# A minibinder against AroM, swap by swap

The target was protein AroM from Bacillaceae.

Target sequence: MKKVGIITIGQAPRTDLFPEVERFFSHDVTFIQRGVLDDIDQADLARLKPEAHETTLVSKLRDGTSAVMAKEKITPIVQQIISQLNEENIDLIVLACTGAFKPFQSQAPIIYPDYLLNHAAQGLFRNKGVMGVIIPLKDQEESIKQKWSQAGFEAICANCSPYDFSEQALIKAVSLLEQTNVQAIVLDCIGYTKAMKELVSQHTSKPVILSRNIVFQNAAEIV

Starting binder sequence: MSEEKRERIMKEIEIQSEYFAYRFNKLNDEYENGDISEEIYKEKLKQLIYELSLFIKRIKKQI

Modelled complex:
């Protein structure tokens, strides 16, 4: 039986993710979910909020709400979780966050969604151009543009949180991107769902990329 | 306990309990349909029970 470790920067289990992505895997795969915030209290959560010049990340809590945190502050906690998963004989680790992280120390292979998504886009669109990128929070725009630029794409962002979701907000985000020269639209967060991709696709003729599909289809291919 | 904290705890219980019910049913269906062996079923069941115990422990800490 193969063991896949899933690391969320919020709280595990990700009830919004796992019923949807399980179908990519064979039935003899098991999942071990860990969250950076699994055992954190409210006072500790406040200490993880981003300061000026820190990179904002957002993820889901077990009560269905969301939390923002600084990438720089949670990165050592992610390394601790990776080390613990390696002690459990994990076959593959999936980092369920599209934030840009430097390589971690690990015996098991790690899927880095930002790296995988950027390279998938490079393979899909050989003539590099402008990407429409739907992001959870406006505060993430600068860092997301920077990571897409490192992949050779200009990014035009529109925001719509998958964790405080409104269909009308998503349609508006697509409409704003349709007024630009984007060649495709990327839902650049693990939190965006298949239903959200379907809604975006109803409002554009351009290709729509769902980051959770790219990540978990490739995880299923190599486990 | 503040009213806000109580509402968060109750929402967490609601969401997580529905998810555990889903996972137990799915696991039973996989076994009954012959999609997994008895050995895999037992390992998945042990893991699911362990995760339930962690959830209960976390809720107790909040009370």
């Amino acid at each position: 039986m193969k063991k896949v470790g899933i690391i969320t920067i919020g709280q595990a289990p990700r009830t919004d993710l796992f019923p949807e992505v399980e179908r990519f895997f064979s039935h003899d795969v098991t999942f071990i979910q860990r969250g950076v915030l699994d055992d954190i209290d409210q006072a500790d959560l406040a200490r993880l909020k981003p300061e000026a010049h820190e990179t904002t990340l957002v993820s889901k809590l077990r009560d269905g709400t969301s939390a923002v945190m600084a990438k720089e502050k949670i990165t050592p906690i992610v390394q601790q979780i990776i080390s613990q998963l390696n002690e459990e004989n994990i076959d593959l680790i999936v980092l369920a966050c599209t934030g840009a992280f430097k390589p971690f120390q690990s015996q098991a292979p790690i899927i880095y969604p930002d790296y995988l998504l950027n390279h998938a886009a490079q393979g899909l669109f050989r003539n590099k151009g402008v990407m429409g990128v739907i992001i959870p929070l406006k505060d993430q725009e600068e860092s997301i543009k920077q990571k897409w630029s490192q992949a050779g794409f200009e990014a035009i962002c529109a925001n719509c949180s998958p964790y405080d979701f409104s269909e009308q907000a998503l349609i508006k985000a697509v409409s704003l991107l349709e007024q630009t020269n984007v060649q495709a639209i990327v839902l650049d967060c693990i939190g965006y769902t298949k239903a959200m991709k379907e809604l975006v696709s109803q409002h554009t003729s351009k290709p729509v990329i769902l980051s959770r599909n790219i990540v978990f289809q490739n995880a299923a291919e190599i486990v | 306990m503040s009213e806000e904290k109580r509402e968060r705890i109750m929402k967490e219980i609601e969401i997580q309990s529905e998810y555990f019910a889903y996972r137990f049913n799915k696991l039973n269906d996989e076994y009954e349909n012959g999609d997994i062996s008895e050995e895999i079923y037992k390992e998945k069941l042990k893991q699911l029970i362990y995760e339930l115990s962690l959830f209960i422990k976390r809720i107790k800490k909040q009370i």

All structures and outcomes were computed rather than measured, with each effect judged by comparing predicted interfaces.

## Glu43Val and Leu54Arg

Swapping Glu43Val and Leu54Arg into the binder's second helix increased predicted affinity. Valine rested against target Met1 as glutamate had, perhaps suiting that nonpolar side chain better. Leu54 had no steady partner, while Arg54 sat near the like charge of target Arg34. Binder Tyr22 lost its hydrogen bond to target Glu22, and binder Arg58 let go of target Asp38, so the contacts did not readily explain the gain. Both swaps entered the baseline.

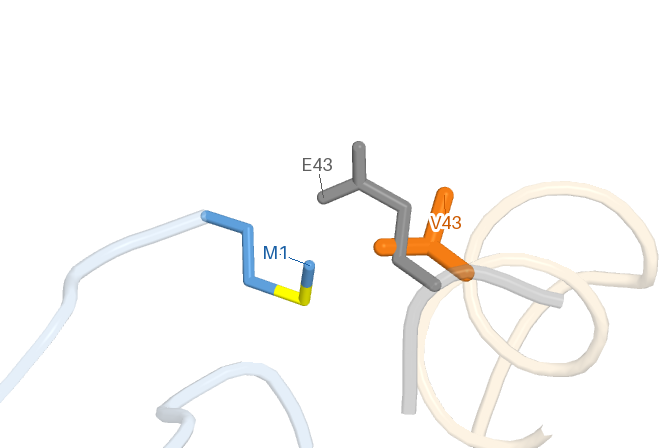
Glu43Val beside target Met1, with the old side chain in gray, the new one in orange and the target residue in blue. Each close-up shows one of several predicted models, with close polar atoms joined by dashes; the text follows the consensus of the predictions, so the two can differ.

## Gln47Arg and Arg58His

Computed binding went down sharply with Gln47Arg and Arg58His, both in the second helix. In the baseline, Gln47 had no steady contact and Arg58 lay against target Arg62, despite their shared positive charge. The mutant could not be placed reliably on AroM, leaving no new contacts to interpret, and it was dropped.

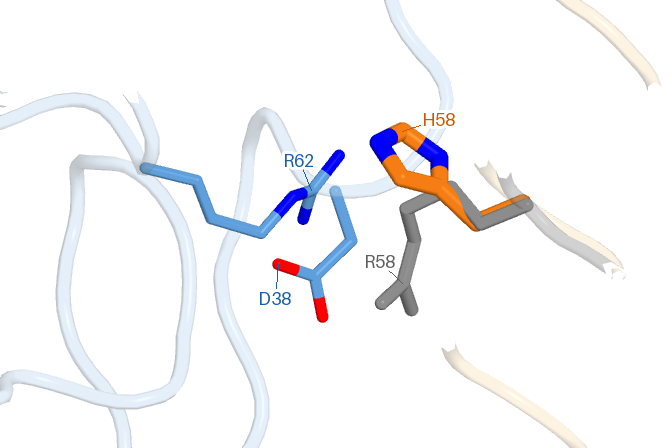
Arg58His near target Asp38 and Arg62, with the mutant overlaid on the baseline pose.

## Asn33Arg and Gln47Arg

The mutant carrying Asn33Arg and Gln47Arg underperformed in silico. Position 33, in the first helix, had no steady partner before or after. Arg47 reached target Ile32 but brought its charge close to target Arg34. Binder Arg58 gained a salt bridge to target Asp39, while binder Lys26 stopped packing against target Glu22. Repulsion at position 47 was a plausible cause, consistent with the previous mutant, and neither swap was kept.

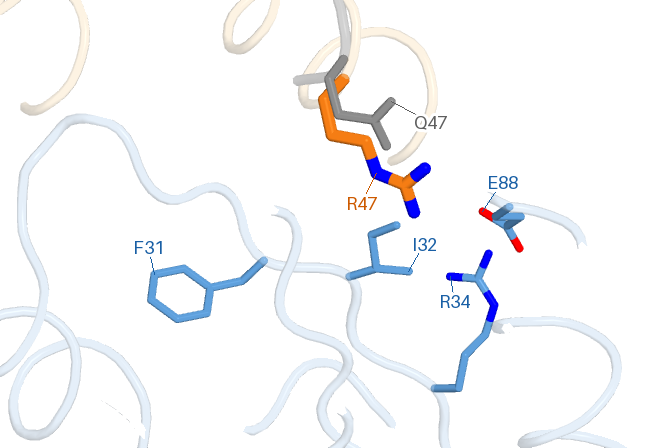
Gln47Arg with target Phe31, Ile32, Arg34 and Glu88.

## Glu12Lys and Arg58Ile

Glu12Lys and Arg58Ile together caused a large decrease in predicted affinity. Glu12, in the first helix, had nestled against target Arg62 and Asp63 and formed a salt bridge with the arginine. Lysine would be expected to turn that attraction into repulsion, while isoleucine at 58 altered another neighbour of the same arginine. No dependable complex emerged, and the baseline stood.

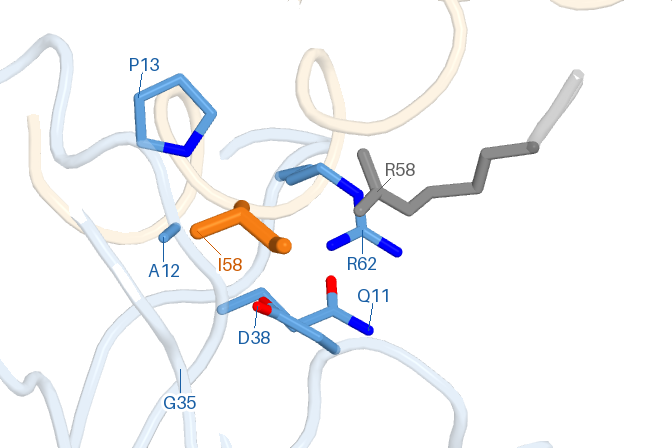
Arg58Ile overlaid on the baseline pose, among target residues including Pro13, Asp38 and Arg62.

## Glu51Tyr and Arg54Ala

With Glu51Tyr and Arg54Ala in the second helix, computed binding went down. Glu51 had grazed target Phe31, whereas tyrosine found no steady partner. Alanine removed the positive charge near target Arg34 but offered no contact of its own. At target Glu22, binder Arg23 gained a salt bridge and binder Lys26 lost its packing. Relieving an apparent repulsion was not enough in this pairing, which was discarded.

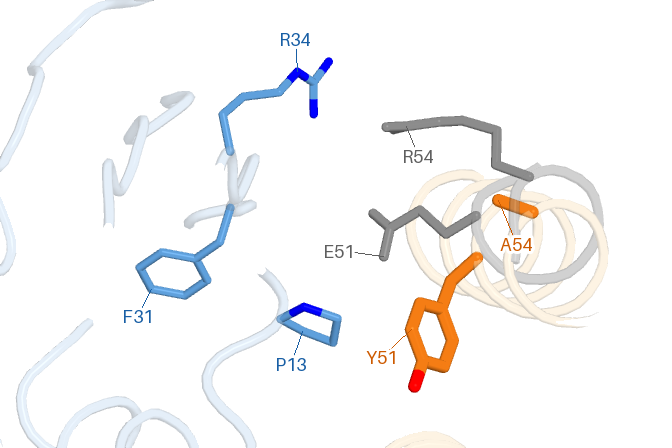
Glu51Tyr and Arg54Ala with target Pro13, Phe31 and Arg34.

## Gln16Asn and Arg58His

The combination of Gln16Asn and Arg58His outperformed the baseline in silico. In the first helix, the shorter Asn16 kept glutamine's hydrogen bond to the backbone of target Arg62 but gave up its packing on that residue and target Pro13. His58 still leaned on target Arg62, and also touched target Asp38 and hydrogen-bonded to target Asp39. Being mostly neutral, histidine may have fitted this patch of mixed charges comfortably.

Elsewhere, binder Phe20 settled onto target Pro13, binder Arg54 onto target Arg34, and binder Arg23 formed a salt bridge with target Glu22. Binder Lys26 lost its packing on that glutamate, and binder Glu30 its hydrogen bond to target His27. Neither swap could be credited alone, and both joined the baseline.

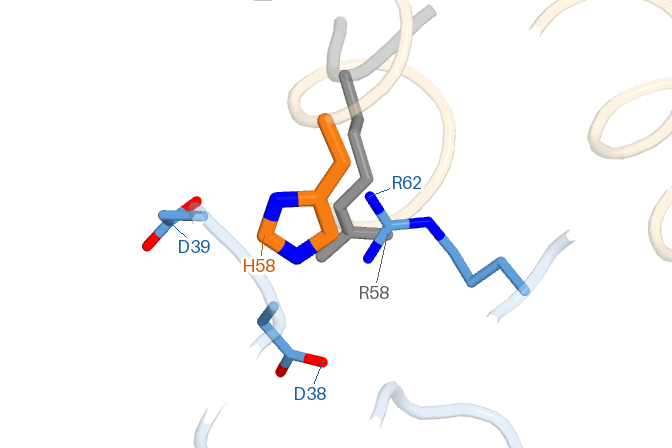
Arg58His with target Asp38, Asp39 and Arg62.

## Arg23Gln and Asp35Glu

Arg23Gln and Asp35Glu left predicted affinity essentially unchanged. In the first helix, Arg23's salt bridge to target Glu22 gave way to glancing contacts with that residue and target Pro19. In the binder's loop, glutamate lay against target His27 just as aspartate had. The salt bridge appeared dispensable, possibly because binder Lys26 also paired with target Glu22. The baseline was retained.

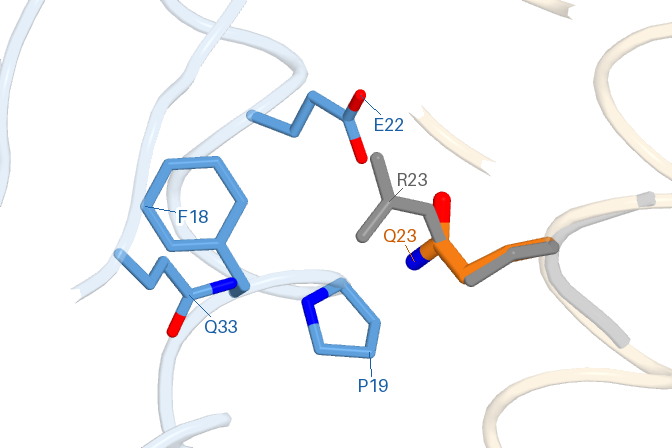
Arg23Gln with target Phe18, Pro19, Glu22 and Gln33.

## Asp35Glu and Lys57Arg

Computed binding held about level when Asp35Glu was paired with Lys57Arg. This time Glu35 only brushed target His27, and position 57 in the second helix had no steady contact as either lysine or arginine. Both swaps preserved charge at apparently undemanding sites, and neither was carried forward.

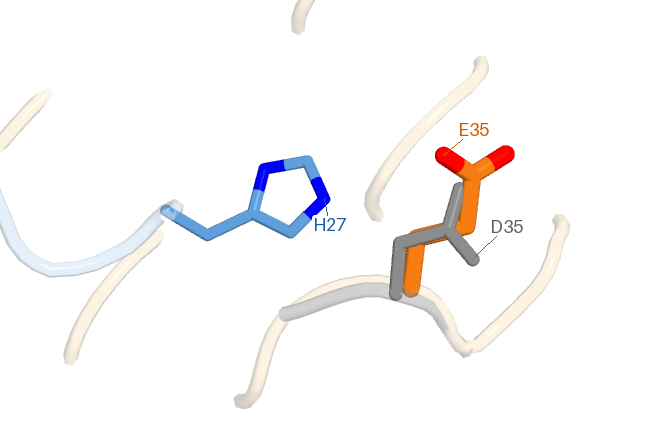
Asp35Glu beside target His27.

## Lys26Arg and Arg54Ile

Predicted affinity decreased steeply for the Lys26Arg and Arg54Ile mutant. Lys26 had formed a salt bridge with target Glu22, which arginine could in principle preserve. In this baseline, Arg54 lay along target Arg34 and paired with target Asp38, a charge interaction that isoleucine could not supply. That made position 54 the likelier cause, although the mutant's placement was too uncertain to check. It was set aside.

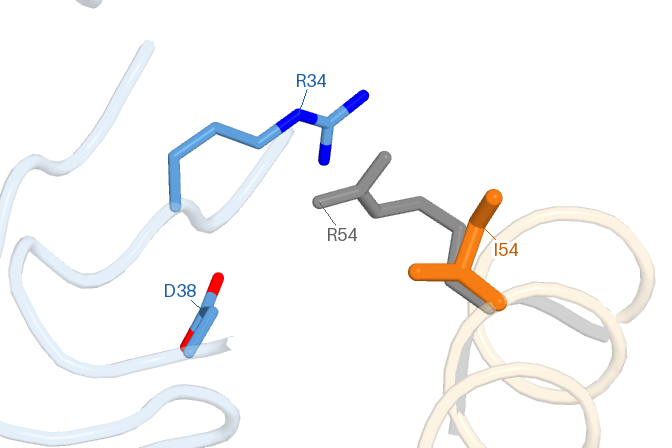
Arg54Ile near target Arg34 and Asp38, superimposed on the baseline pose.

## Asp35His and Ile40Met

A mutant with Asp35His and Ile40Met roughly matched the baseline in silico. His35 maintained the loop's contact with target His27, and Met40, in the second helix, covered target Met1 and Asp28 as isoleucine had. Binder Arg8, Lys26 and Glu30 added contacts with target Asp63, Glu22 and His27 respectively, without a clear benefit. Both positions seemed tolerant, but the swaps were not adopted.

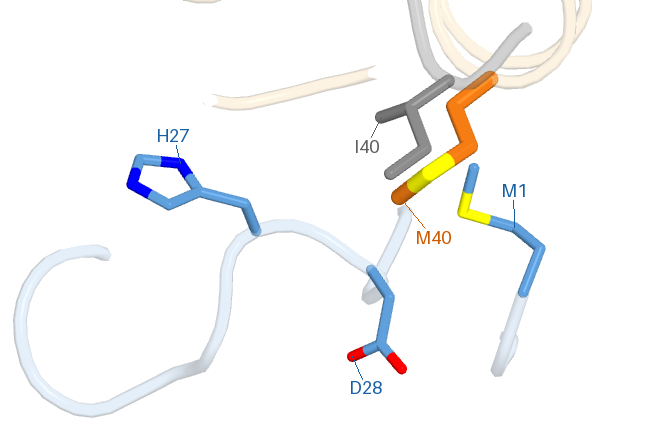
Ile40Met with target Met1, His27 and Asp28.

## Lys26Leu and Glu51Tyr

Lys26Leu and Glu51Tyr sent computed binding far down. Leu26 touched target Pro19 in place of lysine's salt bridge to target Glu22. Glu51 had paired with target Arg34 in this baseline, whereas tyrosine merely skimmed the target strand from Phe31 to Arg34. Binder Tyr19 lost its hydrogen bond to target Gln33, and binder Phe20 and Arg54 lost packing.

New contacts from binder Arg23 to target Pro19 and binder Gln47 to target Thr30 did not compensate. Exchanging charge pairs for uncharged contacts probably contributed to the loss, and the baseline stayed.

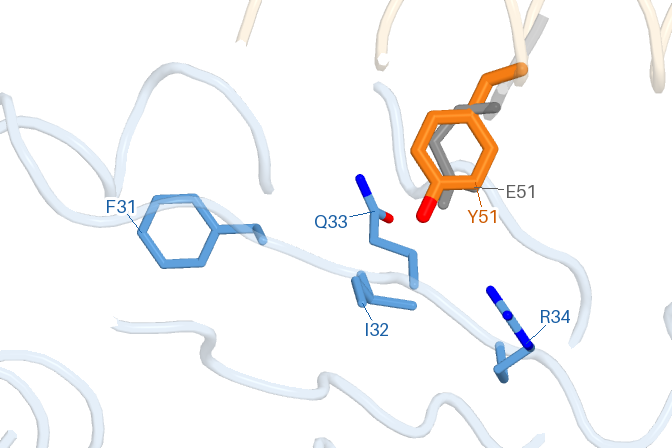
Glu51Tyr alongside target Phe31, Ile32, Gln33 and Arg34.

## Tyr19Arg and Ile40Met

Combining Tyr19Arg with Ile40Met gave a mutant that badly underperformed in silico. Tyr19, in the first helix, had rested on target Pro13 and Thr15 and hydrogen-bonded to target Gln33. The mutant had no trustworthy bound arrangement and was rejected. Since Met40 had been tolerated earlier, replacing the aromatic ring with a flexible, charged chain was the probable cause.

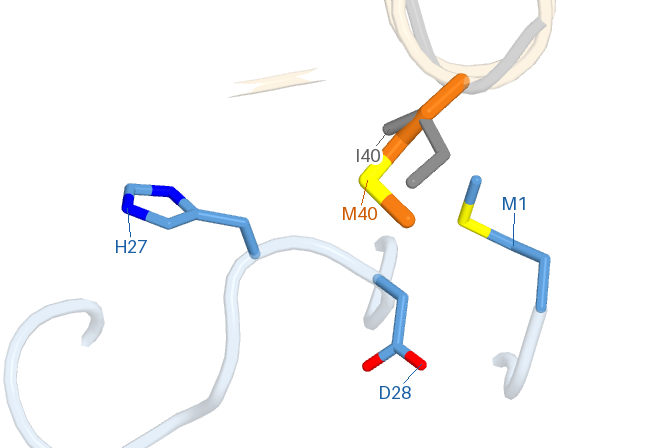
Ile40Met near target Met1, His27 and Asp28, with the mutant laid over the baseline pose.

## Lys11Ile and Arg23Gln

There was little change in predicted affinity with Lys11Ile and Arg23Gln, both in the first helix. Lysine's packing against target Asp63 dwindled to a light touch with isoleucine. Gln23 replaced the salt bridge to target Glu22 with a hydrogen bond, and binder Glu30 regained its hydrogen bond to target His27. Neither positive charge looked essential, and the baseline remained as it was.

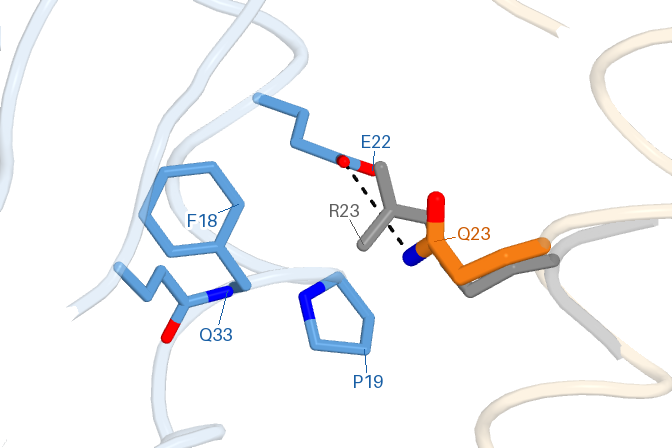
Arg23Gln among target Phe18, Pro19, Glu22 and Gln33.

## Asn16Val and His58Arg

Asn16Val and the reversion His58Arg performed on a par with the baseline in silico. Valine traded the backbone hydrogen bond for packing on target Pro13 and Arg62. Arg58 formed salt bridges with target Asp38 and Asp39, though near the like charge of target Arg62. Binder Arg54 and Lys61 lost their own bridges to those aspartates, and binder Phe20 left target Pro13, so gains and losses may have cancelled.

The mutant was not kept. It differed from the previous baseline only in having valine for glutamine at 16, which suggested that a shorter residue there mattered more than histidine at 58.

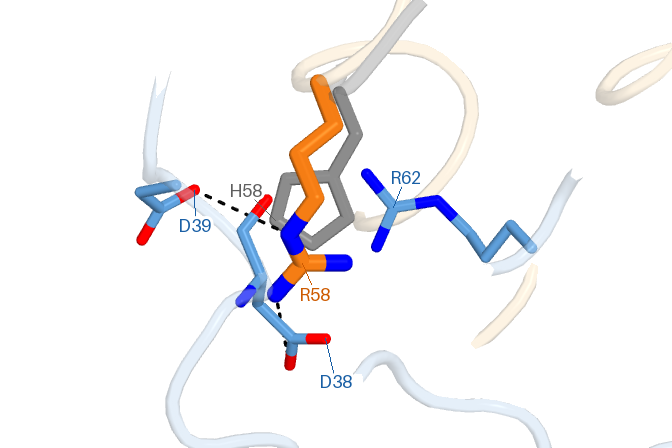
His58Arg with target Asp38, Asp39 and Arg62.

## Glu12Leu and Gln47Arg

After Glu12Leu and Gln47Arg, computed binding went down by a wide margin. Leucine could not reproduce Glu12's salt bridge to target Arg62. Gln47 had lightly touched target Thr30, Phe31 and Ile32, and arginine there had already appeared in mutants with lower predicted affinity. Either swap could have been responsible, as the binder's position was unresolved. Both were dropped.

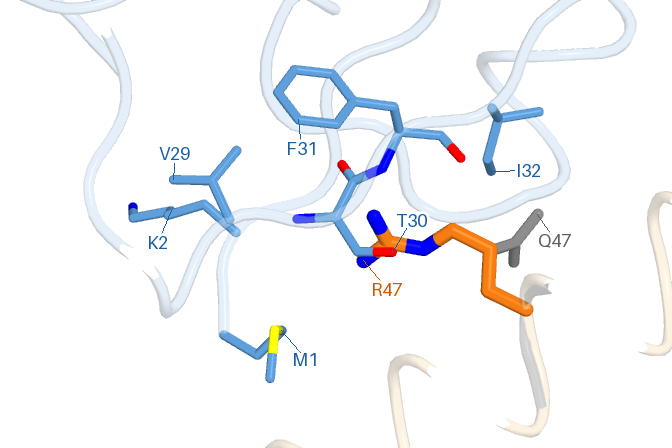
Gln47Arg superimposed on the baseline pose, near target residues including Thr30, Phe31 and Ile32.

## Tyr19Ile and Tyr50Phe

The swaps Tyr19Ile and Tyr50Phe greatly decreased predicted affinity. Isoleucine lacked both the ring and the hydroxyl available to Tyr19 for engaging target Pro13, Thr15 and Gln33. Tyr50, in the second helix, had only grazed target Arg34, and phenylalanine was a conservative replacement. No reliable complex was obtained, but a second large loss involving position 19 pointed to that tyrosine. The baseline was unchanged.

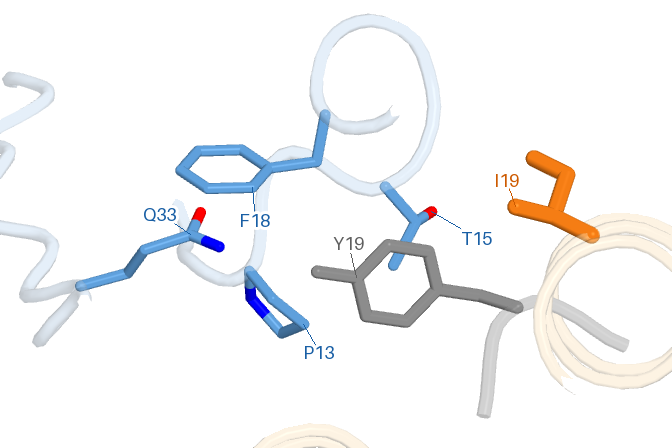
Tyr19Ile with target Pro13, Thr15, Phe18 and Gln33.

## Phe20Leu and Lys61Glu

With Phe20Leu and Lys61Glu, the binder underperformed heavily in silico. Leu20 did not sustain phenylalanine's contact with target Pro13. Near the end of the second helix, Glu61 lost lysine's salt bridge to target Asp39 and was probably repelled by that acidic loop. Binder Arg54 also disengaged from target Arg34 and Asp38, losing its packing and salt bridge, and binder Phe55 left target Arg62. Added contacts from binder Lys26 and Glu30 did not make up the difference, and neither swap was retained.

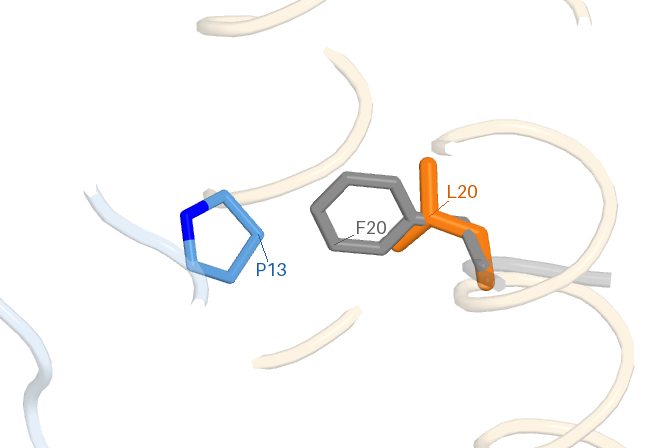
Phe20Leu beside target Pro13.

## The design with Gln16Asn, Glu43Val, Leu54Arg and Arg58His

The best design overall carried Glu43Val and Leu54Arg together with Gln16Asn and Arg58His. It outperformed the starting binder in silico, and its interface was predicted with confidence.

Final binder sequence: MSEEKRERIMKEIEINSEYFAYRFNKLNDEYENGDISEEIYKVKLKQLIYELSRFIKHIKKQI

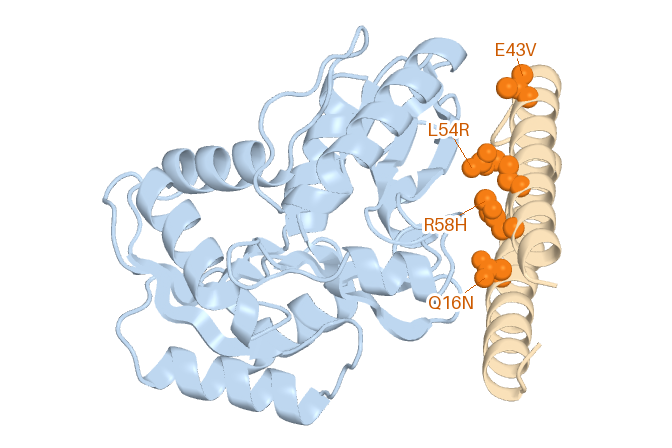
The whole final complex, with AroM in pale blue, the binder in pale orange and the side chains that differ from the start as orange spheres.

## What AroM wanted from a binder

On the binder's first helix, the predictions favored aromatic residues against target Pro13: tyrosine at 19, which also hydrogen-bonded to target Gln33, and probably phenylalanine at 20. They favored glutamate at 12 opposite target Arg62, a compact asparagine or valine at 16, and keeping lysine at 26 opposite target Glu22. Because swaps came in pairs, these individual preferences remained inferences.

On the second helix, the favored pattern was largely charge complementarity, with binder Glu51 facing target Arg34, binder Arg54 facing target Asp38 and binder Lys61 facing target Asp39. Histidine or arginine at 58 could serve the same acidic loop, and valine at 43 lay against target Met1. Binder positions 11, 23, 35, 40 and 57 accepted the swaps tried with little predicted effect.

The predictions disfavored mutants that removed the rings at binder positions 19 or 20, removed or reversed the charge at 12, or put an acid at 61. They also argued against arginine at 47, tyrosine at 51 and a nonpolar replacement for the binder's Arg54.